Q: What is the target?

A: It is the regulatory protein RecX from Actinomadura, or possibly one domain of it.

Q: Here is the target sequence: MSSGGEAPGGEAPGGEALGGKSSGGETPGTKASGGVGAAGTEAAAREHCLRLLTSAPRTRAQLADALRRKSVPDDVADRVLDRLTAAGLIDDEAFAQAWVQSRHAGRGLAKRALAAELRRRGVADETVNDAVDALDPEQEEHTARALVDRKLRSTRGADPTKRMRRLVGMLARKGYSPALSYRLVKEALAEEGTDPESLPEPPPPAD

The starting binder is this nanobody: EVQLVESGGGVVQPGGSLRLSCVASRITVSDRLMAWYRQTPGNQRDWLATIYGNGFTRYADSVKGRFTVSRDNAKNTVYLQMNSLRPEDTALYYCRDILGDYWGQGTLVTVSS

Where does it sit?

A: On a patch of helix and loop around target L50, L53 to P57, and D91, mostly through its CDR2 loop. Numbering is sequential along each chain, not by an antibody scheme. All structures and outcomes here are computer predictions, not measurements.

Q: In the first trial, how does R32->H/G55->H fare against the starting design?

A: It fares far worse in the prediction. Binder R32 in CDR1 and G55 in CDR2 only graze target T54 and E11, respectively. The variant has no reliable placement, so contacts don't explain the loss. The start remains the working design, the best so far and the basis for the next mutations.

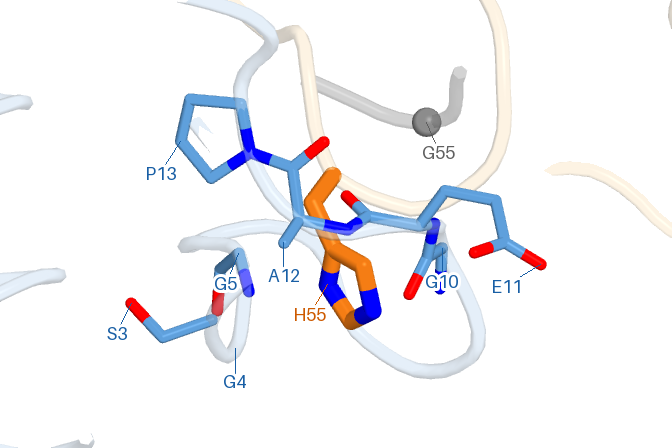
G55->H is overlaid on the earlier pose near target E11 and A12, with the old residue gray, the new orange and the target blue. Throughout, dashed lines are the polar contacts of just the one model drawn; the text follows the consensus of the predictions, so the two can differ.

Q: Does D31->N/L99->P improve binding?

A: No, predicted binding is much worse. Binder D31 in CDR1 brushes target T54, while L99 in CDR3 rests against target L50. No convincing complex emerges afterward. Proline may spoil that hydrophobic contact or bend the loop, but the two mutations aren't separated.

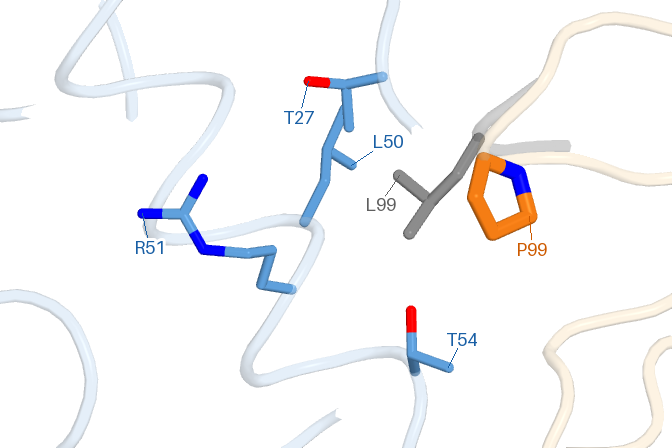
L99->P is overlaid on the earlier pose beside target L50 and R51.

Q: With G53->A/G55->M as the only difference, would binding stay the same?

A: No, it is expected to fall sharply. Binder G53 in CDR2 shares a backbone hydrogen bond with target T54, and the variant can't be placed with confidence. This turn may need glycine's small size or flexibility at one or both positions.

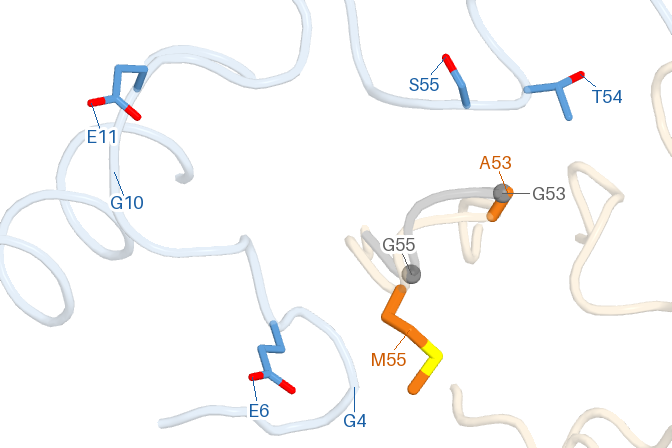
G53->A/G55->M is shown with target E11, T54 and S55.

Q: Does N54->W bring stronger binding?

A: No, modelled binding weakens greatly. Binder N54 in CDR2 hydrogen-bonds to the backbones of target A12 and S55 and lies against S55 and A56. Tryptophan leaves no dependable pose, perhaps because its rings are too bulky here.

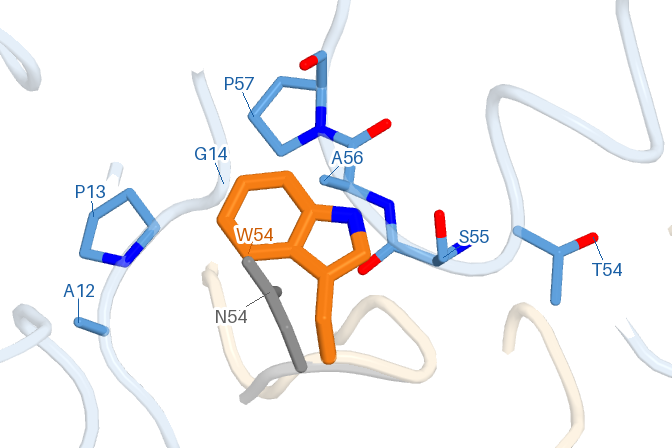
N54->W is overlaid on the earlier pose near target A12, S55 and A56.

Q: How does T57->S compare with the working design?

A: It is predicted to fare better, and is kept. Binder T57 in CDR2 skims target E6 and A7, whereas serine makes no lasting contact. Elsewhere, binder I98 and L99 gain packing on target L50 and R51, respectively, so the benefit may be indirect. It comes although binder N54 loses packing on target S55, and binder R96 approaches the similarly positive target R46.

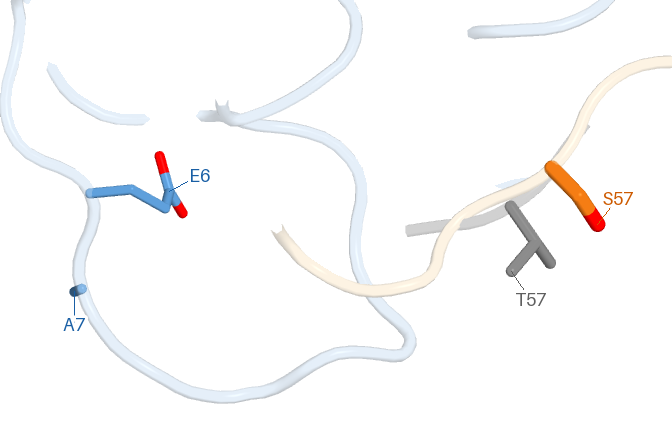
T57->S is shown with target E6 and A7.

Q: Does D31->E/F56->A improve binding?

A: Yes, in the model, and both mutations carry forward. Binder residue 31 still just grazes target T54. In CDR2, binder F56 lies against target P57 and A98, while alanine reaches only P57. The pose shifts, and binder R58 loses its hydrogen bond to target G88. Removing the ring may let the binder settle differently, though neither mutation is tested alone.

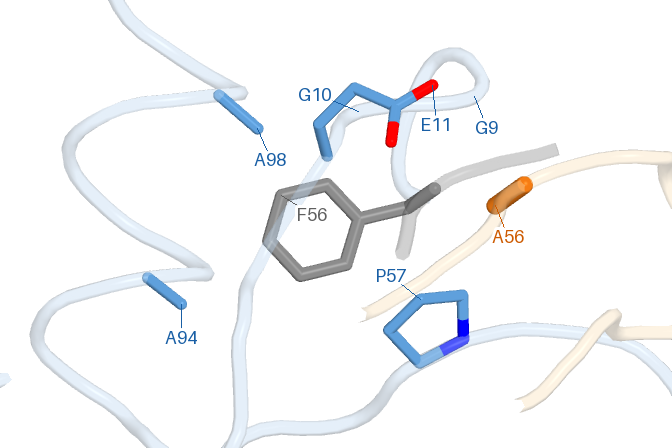
F56->A is shown with target P57, A94 and A98.

Q: Would binding stay the same with S57->T/R58->L?

A: No, computed binding drops steeply. Binder R58 in CDR2 packs against target P57 and A94, but leucine keeps only P57, and the restored threonine brushes target A98. The binder moves, and its L99 loses packing on target R51. Leucine may be a poor neighbour for the nearby acidic target D91.

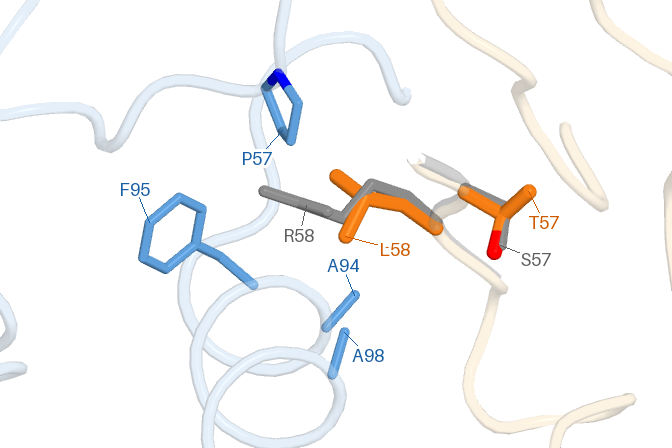
S57->T/R58->L appears near target P57, A94 and A98, with the old binder overlaid on the new pose.

Q: Does S57->T/R58->N give stronger binding than the working design?

A: Yes, stronger binding is predicted, and this becomes the working design. In a shifted pose, binder T57 has no stable contact, while N58 trades arginine's packing for hydrogen bonds to target D91 and the G88 backbone. Only position 58 differs from the previous trial, so asparagine accounts for the advantage over that variant, probably through its short, polar amide.

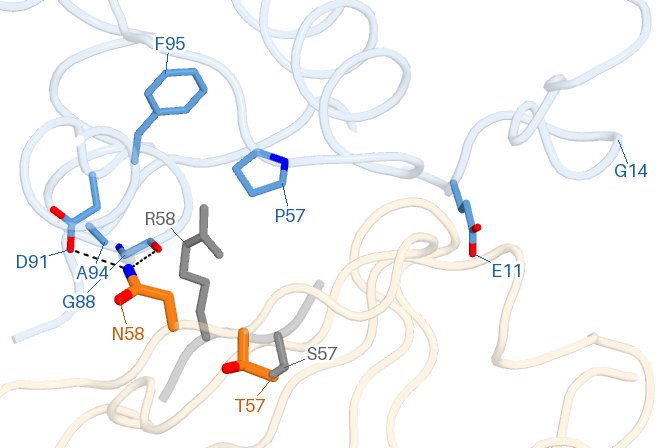
S57->T/R58->N is shown with target P57, G88 and D91.

Q: How does R32->K/Y52->E fare?

A: Far worse, by prediction, with no trustworthy pose. Binder R32 hardly touches target T54, but Y52 in CDR2 nestles against target L53, A56 and P57 and hydrogen-bonds to the L89 backbone. Putting a charge on that nonpolar patch is the likelier cause.

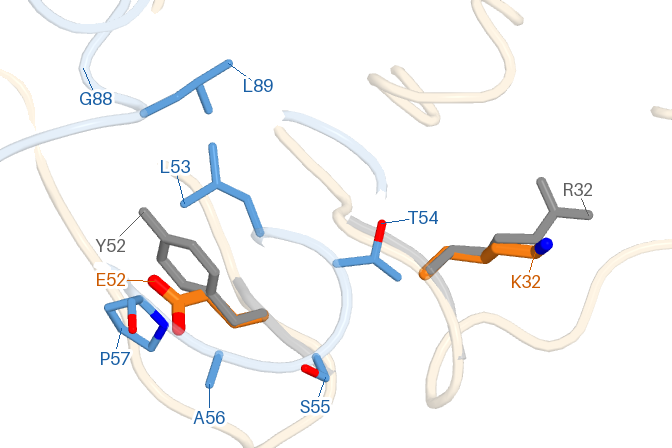
R32->K/Y52->E is overlaid on the earlier pose near target L53, T54, P57 and L89.

Q: Does N54->I/R96->H improve binding?

A: No, it makes predicted binding worse. Binder I54 keeps asparagine's backbone bond to target S55 and its packing on S55 and A56. In CDR3, histidine removes binder R96's like-charge encounter with target R46 and finds no steady partner. The pose shifts, but these contacts don't explain the decline.

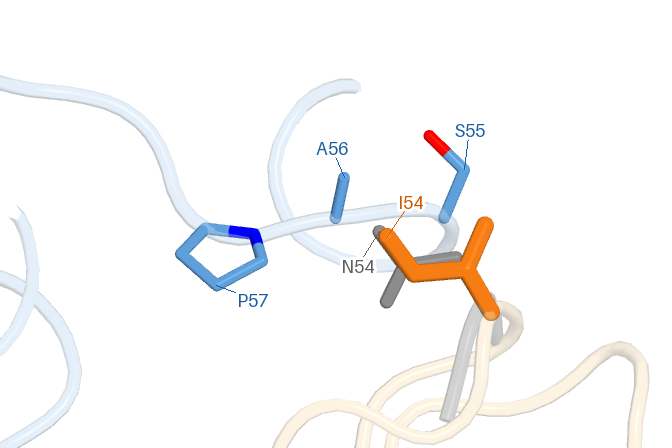
N54->I appears beside target S55, A56 and P57, with the old binder overlaid on the new pose.

Q: Would N58->H/R96->W leave binding unchanged?

A: No, a large decrease is expected. Binder H58 keeps both hydrogen bonds and adds packing on target D91 and A94, while binder W96 meets target A12 instead of R46. However, the binder shifts and its Y52 loses the bond to target L89. The added bulk may disturb the fit despite the new contacts.

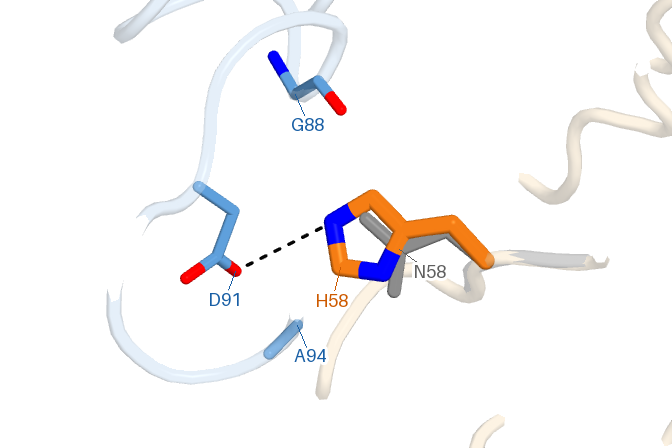
N58->H appears beside target G88, D91 and A94, with the old binder overlaid on the new pose.

Q: Does Y52->V/N58->I strengthen binding?

A: No, modelled binding is far weaker, and the placement is uncertain. These branched, nonpolar side chains cannot reproduce the hydrogen bonds to target G88, L89 and D91, and valine lacks tyrosine's broad ring. Either mutation could be responsible.

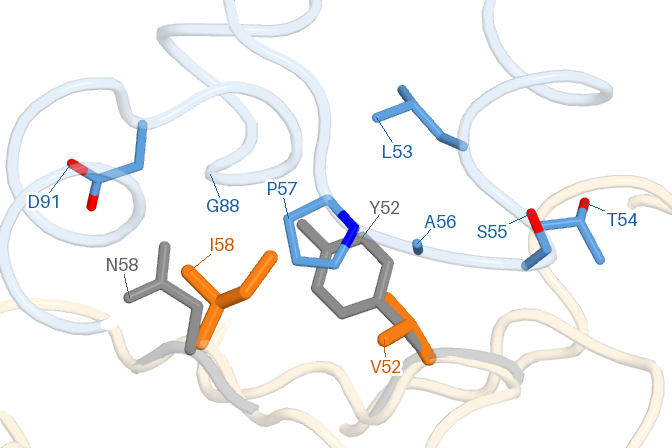
Y52->V/N58->I is overlaid on the earlier pose near target L53, P57, G88 and D91.

Q: How does L33->V/Y52->N compare with the working design?

A: It is predicted to fare much worse, in a different pose. Binder L33 in CDR1 lies against target L53 and T54, whereas valine meets target G88. Asparagine at binder position 52 holds none of tyrosine's contacts. Smaller side chains may fail to anchor the binder around target L53.

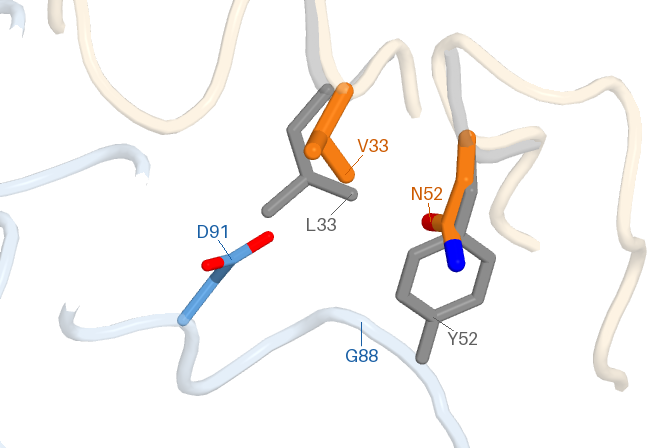
L33->V/Y52->N appears with target G88 and D91, with the old binder overlaid on the new pose.

Q: Does T50->K improve binding?

A: No, computed binding is far worse. Binder T50 in CDR2 lightly touches target L89, and lysine grazes both G88 and L89. As the pose shifts, binder Y52 gains packing on target S55 but loses its bond to L89. Target G88 loses both its bond to binder N58 and its packing with binder framework residue W47. A long, charged side chain seems to pry this loop away.

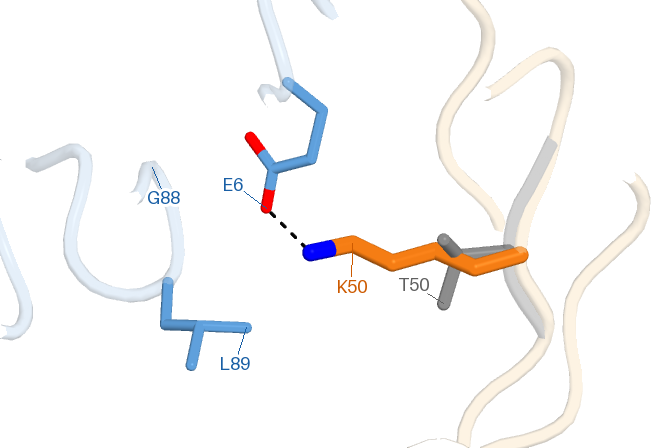
T50->K appears beside target G88 and L89, with the old binder overlaid on the new pose.

Q: If Y52->F were the only difference, would binding remain the same?

A: Yes, roughly, in the prediction, so the working design keeps tyrosine. Phenylalanine preserves the packing on target L53, A56 and P57 without the bond to L89. The pose shifts, binder L33 gains contact with target L89, and binder N58 loses its bond to target D91. The ring appears to matter more than the hydroxyl.

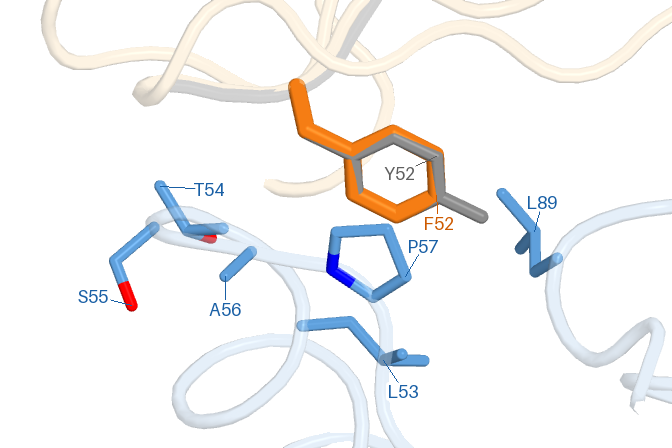
Y52->F appears beside target L53, A56, P57 and L89, with the old binder overlaid on the new pose.

Q: Which design is best overall?

A: The one carrying D31->E/F56->A/R58->N, with binder position 57 back to threonine. It is predicted to bind far better than the start, with a confidently modelled interface.

Its sequence is: EVQLVESGGGVVQPGGSLRLSCVASRITVSERLMAWYRQTPGNQRDWLATIYGNGATNYADSVKGRFTVSRDNAKNTVYLQMNSLRPEDTALYYCRDILGDYWGQGTLVTVSS

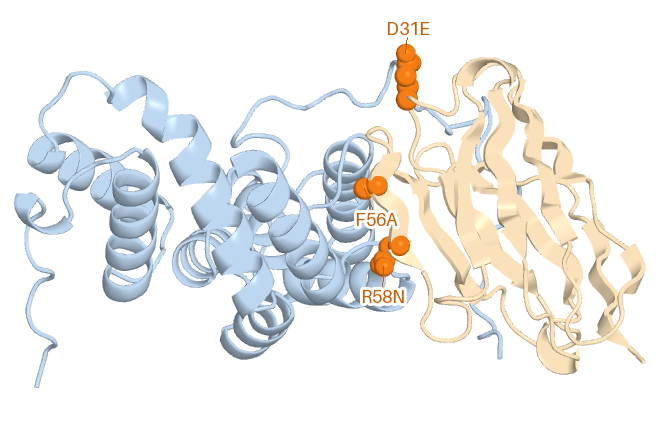
The final complex shows the target in pale blue and the binder in pale orange, with the side chains of D31->E/F56->A/R58->N as orange spheres.

Q: What does this target want from a binder?

A: The predictions favor an aromatic ring at binder position 52, against target L53, A56 and P57, and a compact hydrogen-bonding asparagine at binder 58, facing target G88 and D91. Binder G53 and N54 pair with the target backbone at T54 and S55. Binder L33, W47, I98 and L99 supply hydrophobic packing, and alanine suffices at binder 56.

The predictions disfavor tryptophan at binder 54 and lysine at 50. Less certainly, because the mutations come in pairs, they warn against losing the binder's ring at 52, replacing its glycines at 53 and 55, or placing an aliphatic side chain at 58 or proline at 99.